The target is a plasmid stabilization protein from Xanthomonadaceae: MRVYWPPSAHAKPLEIQAYLKEHVPAMAKAVTVALARRALELGHSPAMGRALPRYAPAEVRELLERPYRLIYRVTPTQVDILTVLHYRQLMPSDLTDLQTLSAFGLV

The starting binder is a nanobody (VHH): QVQLVESGGGLVQAGGSLRLSCAASGSIPRKNLMGWYRQAPGKQRELVATIASDGRAKYADSVKGRFTISRDNAKNTVYLQMNSLKPEDTAVYYCRHFAVVRGDILSYWGQGTQVTVSS

A model of the two together, with the target as the first chain:
Amino acid sequence: MRVYWPPSAHAKPLEIQAYLKEHVPAMAKAVTVALARRALELGHSPAMGRALPRYAPAEVRELLERPYRLIYRVTPTQVDILTVLHYRQLMPSDLTDLQTLSAFGLV
Amino acid sequence: QVQLVESGGGLVQAGGSLRLSCAASGSIPRKNLMGWYRQAPGKQRELVATIASDGRAKYADSVKGRFTISRDNAKNTVYLQMNSLKPEDTAVYYCRHFAVVRGDILSYWGQGTQVTVSS
């Protein structure tokens, strides 16, 4: 199954890497590589992440890569990466807000 | 902590134009979104347009080409220029402010302004 990174979602690992290069440089590349590898796994196993029933009927899931999580939507034809969040960040209350905030890079 | 004051609504004939304003005040985070939603009688509230603090904007399909959202960051004000108005644009228009601060999603609504488009 195709894994799609919209531009706003693709920017999130780059933002994380830039932050880590400045504050914890030893981790910067490893975290970005790990996030990319975890996302590729979703192409083979789209259901491997934990379902987020708040967004039903849309199938939205989270896949852990500590301290981050990939937030993604499973559609009949592909996996869409919505964003990458730190585990402490709160999730938007509904799908419309999730889509709006992620499209503009706020989540 | 963020207050929103809307203005510019009113009655207008089909084909006419209106400009809505929404002034934000209070503790306004640098990275934020502002936008317009509308709710017609008996219908669910819908997103009309959104604009980020960096100026990127998105529109609902029903208003593309007719409505333009803009913002003046110095005044913390967002505008909705509504051209070629149709009776189906009749609704209460609400301003909304989003920000993410320390992992929290902060969201505020204005009280709304009525737009009525007569045929």

The site lies near the target's C-terminus. It runs from His86 on a strand, through a loop spanning Arg88 to Pro92, along a helix bearing Asp97, Thr100, Leu101 and Phe104, and into a tail that includes Gly105 and Leu106. At the start, the binder's CDR1 and CDR2 gather around target Phe104 and Gly105, while CDR3 reaches the loop, helix and tail. Numbering is sequential along each chain and follows no antibody scheme.

All structures and binding outcomes described here are computed predictions, with no laboratory measurement behind them. Each round alters the best design so far and is judged against it.

## Round 1

What does K58V + V100E do to the starting design? It makes a far poorer predicted binder and is dropped. Binder Lys58 originally rests against target Phe104, and binder Val100 against target Leu106. The variant cannot be placed reliably, so its contacts are unknown. A charged glutamate beside a leucine is a plausible cause, though either substitution could contribute.

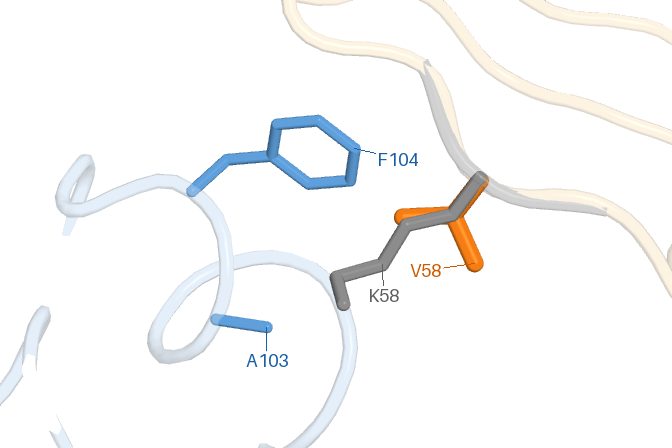
K58V is overlaid on the earlier pose near target Ala103 and Phe104, with the old side chain gray, the new one orange and target residues blue. Each close-up shows one of several predicted models, with close polar atoms joined by dashes; the text goes by what most predictions agree on, which may be fewer bonds.

## Round 2

How does L33I + G103P fare? It gives a better predicted binder, and both substitutions carry forward. In CDR1, Leu33 touches only target Phe104, whereas Ile33 also reaches Leu101 and Leu106. In CDR3, Pro103 keeps glycine's backbone hydrogen bond with target Leu90, and its backbone adds one to Gln89.

Elsewhere, binder Ile105 gains contact with target Met91, binder Lys31 loses its hydrogen bond to target Gly105, and binder Arg102 comes near the like charge of target Lys12. Fuller hydrophobic packing and a stiffer loop may outweigh those costs.

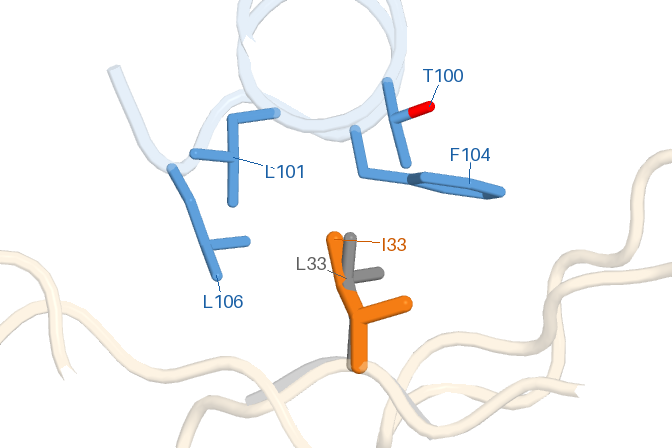
L33I is shown with target Thr100, Leu101, Phe104 and Leu106.

## Round 3

What follows from K31L + R96G? The predicted loss is large, and neither is kept. Beforehand, binder Lys31 lies against target Leu106 and binder Arg96 forms a salt bridge with target Asp97; afterward, no dependable complex emerges. Glycine has no side chain to sustain that bridge, which may account for much of the loss.

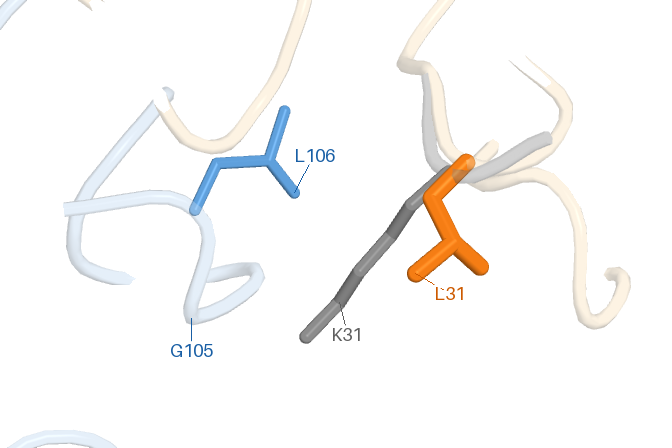
K31L is overlaid on the earlier pose beside target Gly105 and Leu106.

## Round 4

Does F98L + P103G help or hurt? It yields a much poorer predicted binder and is discarded. Binder Phe98 presses against target Asp97 and Leu101, while the smaller Leu98 only grazes Asp97. Binder Gly103 loses proline's hydrogen bonds to target Gln89 and Leu90, and binder Ile105 parts from target Met91. Although binder Arg102 no longer sits near target Lys12, the pattern suggests a general loosening of CDR3.

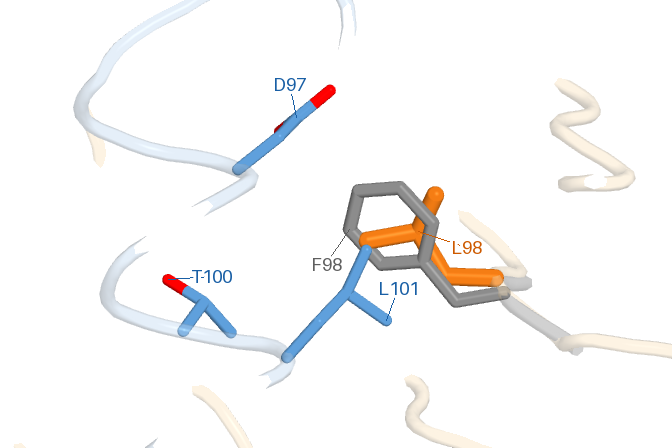
F98L is shown with target Asp97, Thr100 and Leu101.

## Round 5

What happens with two new lysines, N32K + R96K? They bring a large predicted loss and are set aside. Binder Asn32 only brushes target Leu106, while binder Arg96 pairs with target Asp97. Where the lysines settle is uncertain. Lysine preserves arginine's charge but lacks its reach and its flat, hydrogen-bonding guanidinium group, which may matter here, as may the added charge at position 32.

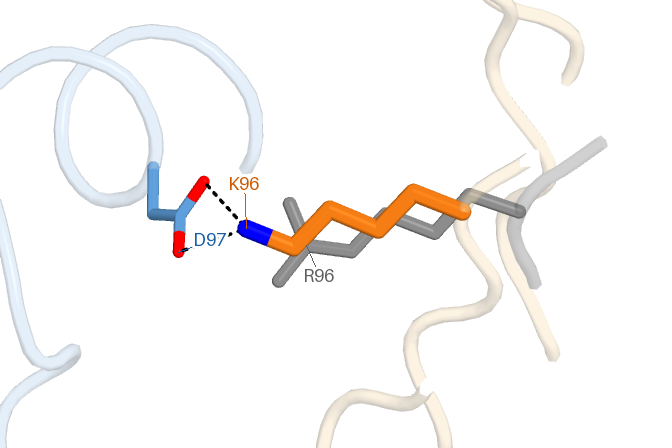
R96K is shown with target Asp97.

## Round 6

Where does R56W + I105R lead? It leads to a far poorer predicted binder, so the best design so far stands. Binder Arg56 lies against target Phe104 and hydrogen-bonds to its backbone, and binder Ile105 nestles among target Met91, Pro92 and Leu101. The variant has no trustworthy placement, but a charged arginine probably suits that nonpolar cluster badly.

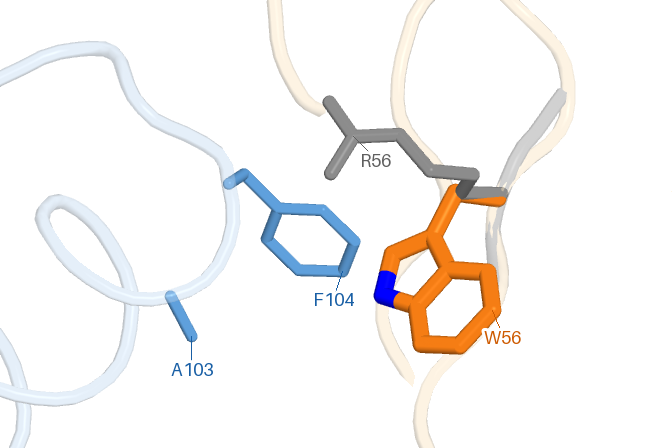
R56W is overlaid on the earlier pose near target Ala103 and Phe104.

## Round 7

What is the effect of R96K + R102P? It is a large predicted loss, and the pair is dropped. The substitutions replace the arginine paired with target Asp97 and the one near target Lys12, and the new contacts cannot be read with confidence. Removing a like charge should help, so suspicion falls on Lys96 again, or on proline constraining CDR3 unsuitably.

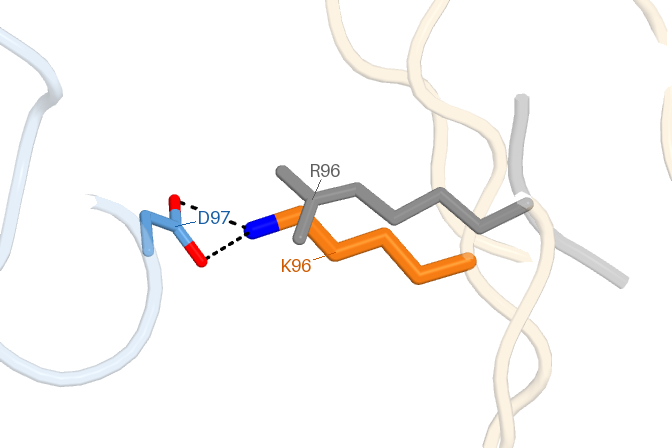
R96K appears alongside target Asp97.

## Round 8

How does the design respond to I33T + K58M? Predicted binding is about unchanged, and the pair is not adopted. Binder Thr33 retains isoleucine's contacts with target Phe104 and Leu106 but loses Leu101. Binder Met58 stays on target Phe104 while giving up lysine's contact with Ala103. Similar shapes may explain the tolerance: threonine branches near the backbone like isoleucine, and methionine is long and flexible like lysine.

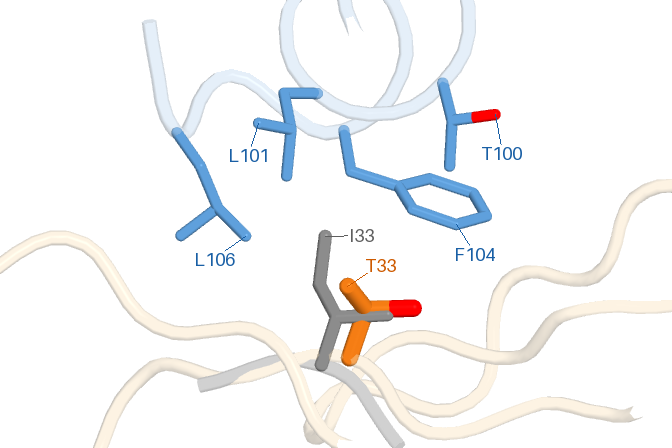
I33T is shown with target Thr100, Leu101, Phe104 and Leu106.

## Round 9

What about I33M + A57Y? This is a much poorer predicted binder and goes no further. Binder Ile33 sits among target Leu101, Phe104 and Leu106, and binder Ala57 scarcely meets Phe104. With no reliable arrangement for the variant, contacts cannot settle the cause. Unbranched methionine may fit the patch less well, or tyrosine may be too bulky for alanine's place.

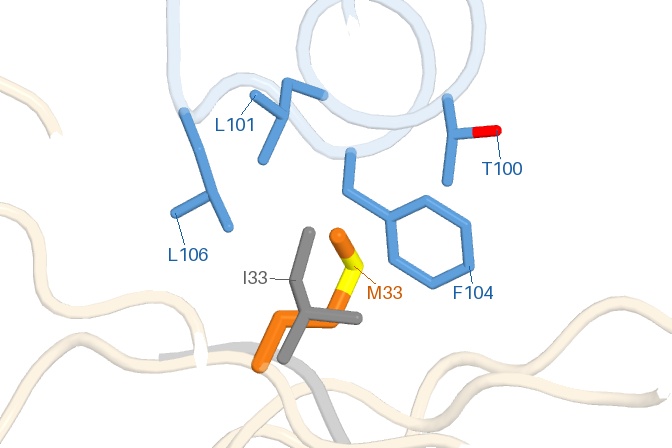
I33M is shown with target Thr100, Leu101, Phe104 and Leu106.

## Round 10

What comes of V100K + I105D? A large predicted loss results, and both are rejected. Binder Val100 ordinarily contacts target Leu106, and binder Ile105 contacts target Met91, Pro92 and Leu101. The variant's position is unresolved. As in rounds 1 and 6, a likely problem is that a charged group must shed water to meet a nonpolar surface that offers little in return.

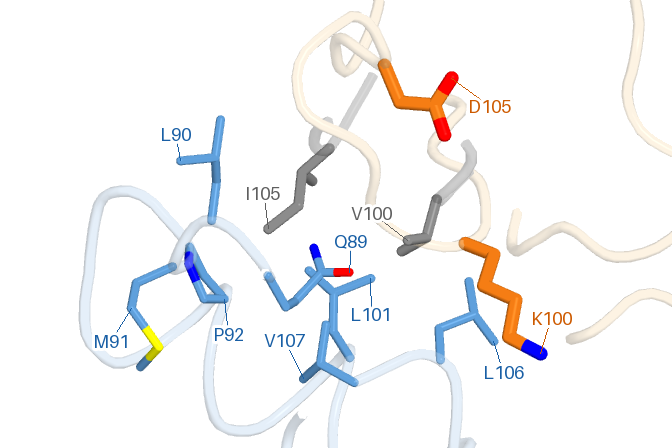
V100K + I105D is overlaid on the earlier pose with target Gln89, Leu90, Met91, Pro92, Leu101, Leu106 and Val107.

## Round 11

Which way does R56S + R102Y move the design? It brings a predicted gain and becomes the best design so far. Binder Ser56 hardly reaches target Phe104, giving up arginine's packing and its hydrogen bond to the backbone. Binder Tyr102 replaces a positive charge near target Lys12 with a hydrogen bond to His86 and packing against Gln89. The contacts point to tyrosine as the source of the gain, though neither substitution is tested alone.

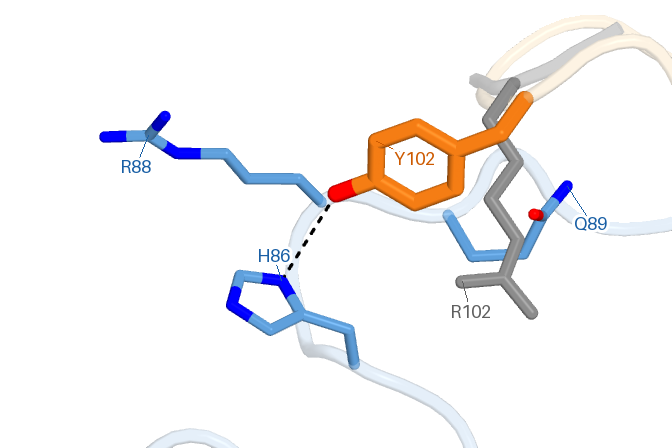
R102Y is shown with target His86, Arg88 and Gln89.

## Round 12

How does T50N + Y102I compare? It is a far poorer predicted binder and is not retained. Binder Asn50 contacts target Phe104 as threonine does, and binder Phe98 picks up target Thr100. Binder Ile102, however, loses the hydrogen bond to target His86 and only skims Gln89. Since isoleucine is also uncharged, tyrosine seems to offer more than charge removal, although Asn50 may share the blame.

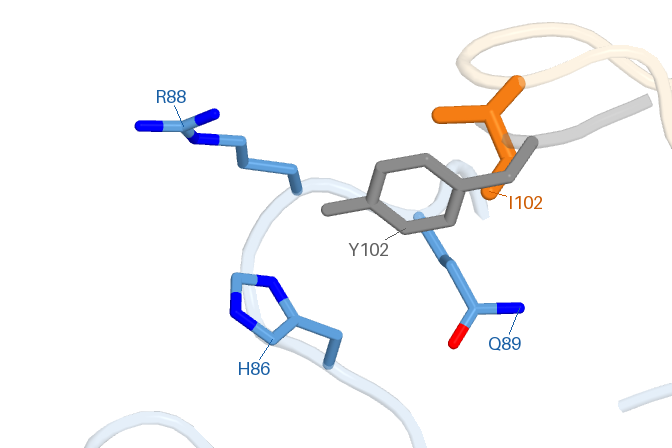
Y102I is shown with target His86, Arg88 and Gln89.

## Round 13

What does I33V + A99D bring? It brings a large predicted loss and is dropped. Binder Ile33 contacts target Leu101, Phe104 and Leu106, and binder Ala99 lies at the edge of Leu106; their replacements cannot be located with confidence. Because the valine-sized threonine is tolerated in round 8, the new charge at position 99 seems the likelier cause.

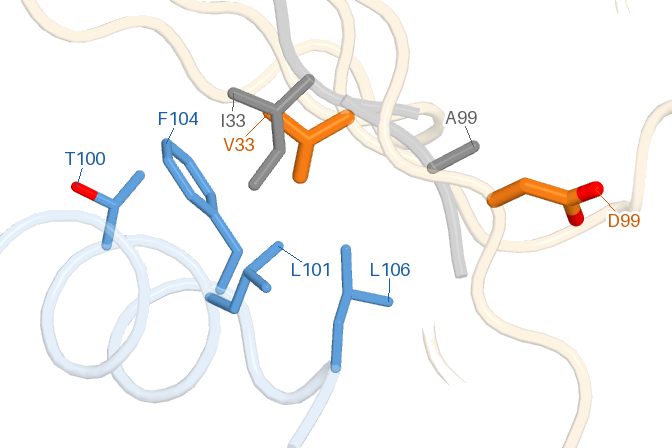
I33V + A99D is shown with target Thr100, Leu101, Phe104 and Leu106.

## Round 14

How does A57T + P103G turn out? The variant is a much poorer predicted binder, so neither substitution stays. Binder Ala57 has only glancing contact with target Phe104, whereas binder Pro103 hydrogen-bonds through its backbone to target Gln89 and Leu90. No convincing complex is modelled afterward. Glycine may leave CDR3 too flexible, though an effect of Thr57 cannot be excluded.

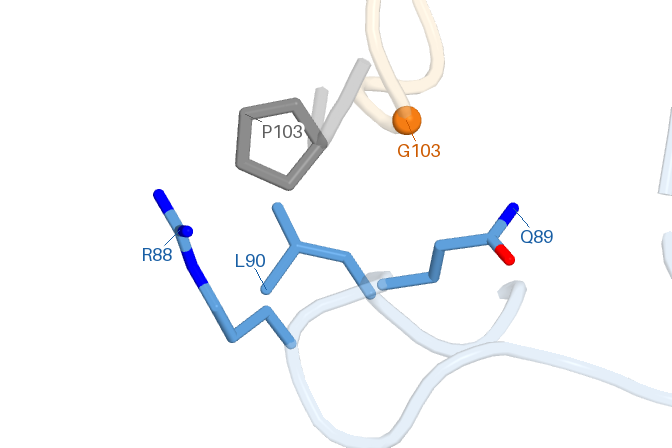
P103G is shown with target Arg88, Gln89 and Leu90.

## Round 15

What if I33L + P103G restores two starting residues? The predicted loss is large, and the reversal is discarded. Binder Leu33 keeps target Phe104 but loses Leu101 and Leu106. Binder Gly103 keeps the backbone bond with target Leu90 but loses the one to Gln89. Binder Tyr102, though unaltered, also loses its contacts with target His86 and Gln89, suggesting that proline helps position its neighbor.

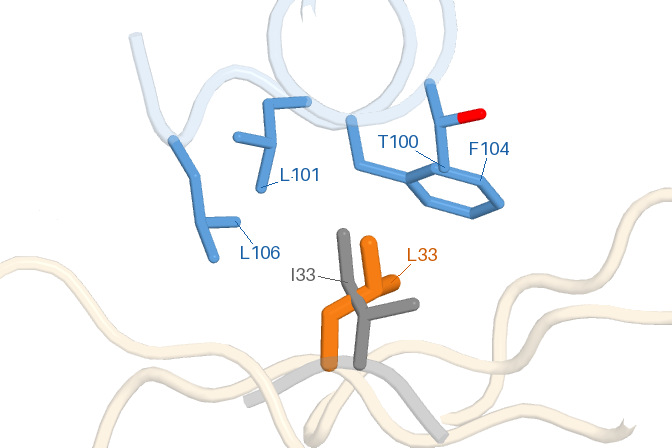
I33L is shown with target Thr100, Leu101, Phe104 and Leu106.

## Round 16

What happens with F98Q + D104N? The result is a better predicted binder, and both carry forward. Where binder Phe98 simply rests against target Asp97, Gln98 hydrogen-bonds to it while still contacting Leu101. Binder Asn104 brushes target Gln89 and Leu90, where aspartate brushes only Leu90, and binder Thr50 gains contact with target Thr100. An amide plausibly suits the acidic Asp97 better than a phenyl ring does, but losing the charge at position 104 may also contribute.

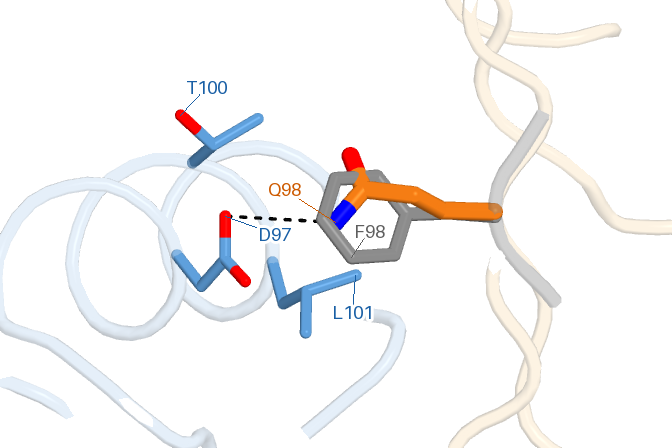
F98Q is shown with target Asp97, Thr100 and Leu101.

## Round 17

How does Q98R + P103G fare? It causes a large predicted loss and is not kept. Binder Gln98 engages target Asp97 and Leu101, and binder Pro103 bonds to target Gln89 and Leu90, but the variant's contacts are indeterminate. Arginine might pair with Asp97, yet it could also crowd binder Arg96. Every variant that restores Gly103 fares badly, so arginine's own effect remains unclear.

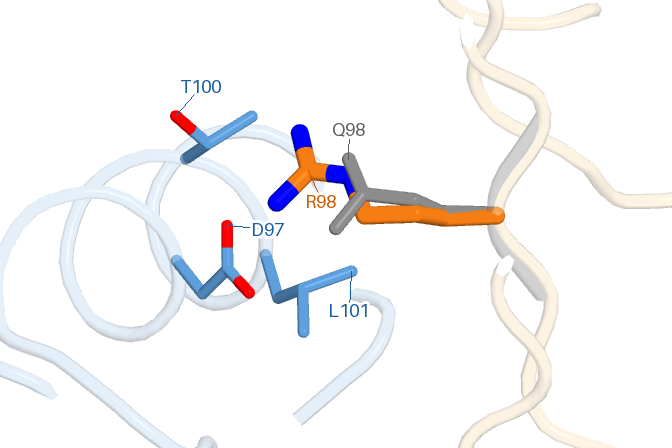
Q98R is overlaid on the earlier pose with target Asp97, Thr100 and Leu101.

## The resulting design

The best design overall comes from round 16 and carries L33I + R56S + F98Q + R102Y + G103P + D104N. It is a far better predicted binder than the start, with a confidently modelled interface.

Its sequence is: QVQLVESGGGLVQAGGSLRLSCAASGSIPRKNIMGWYRQAPGKQRELVATIASDGSAKYADSVKGRFTISRDNAKNTVYLQMNSLKPEDTAVYYCRHQAVVYPNILSYWGQGTQVTVSS

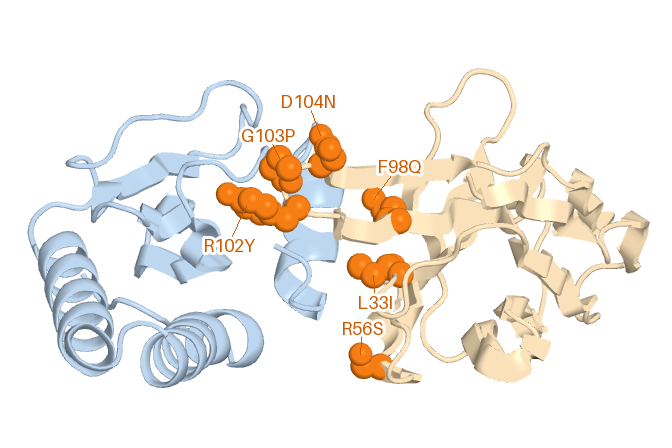
The whole final complex is shown with the target pale blue, the binder pale orange and the side chains that differ from the start as orange spheres.

The predictions favor nonpolar packing across the target's hydrophobic surface. Binder Ile33 meets target Thr100, Leu101, Phe104 and Leu106, binder Val100 covers Leu106, and binder Ile105 meets target Met91, Pro92 and Leu101. The binder's Thr50, Ala52 and Lys58 surround target Phe104. At the margins, framework Leu47 touches target Thr96, and binder Lys31 rests on target Leu106 and again hydrogen-bonds to the Gly105 backbone.

They also favor specific polar partners in CDR3: arginine at 96 and glutamine at 98 for target Asp97, and tyrosine at 102 for target His86 and Gln89. Proline at binder position 103 appears to hold the backbone against the target's loop.

Because substitutions come in pairs, lessons about single positions remain inferences. With that limit, the predictions argue against charges at binder positions 99, 100 and 105, against replacing Arg96 even with lysine, against trading Tyr102 for isoleucine, and against returning to glycine at 103.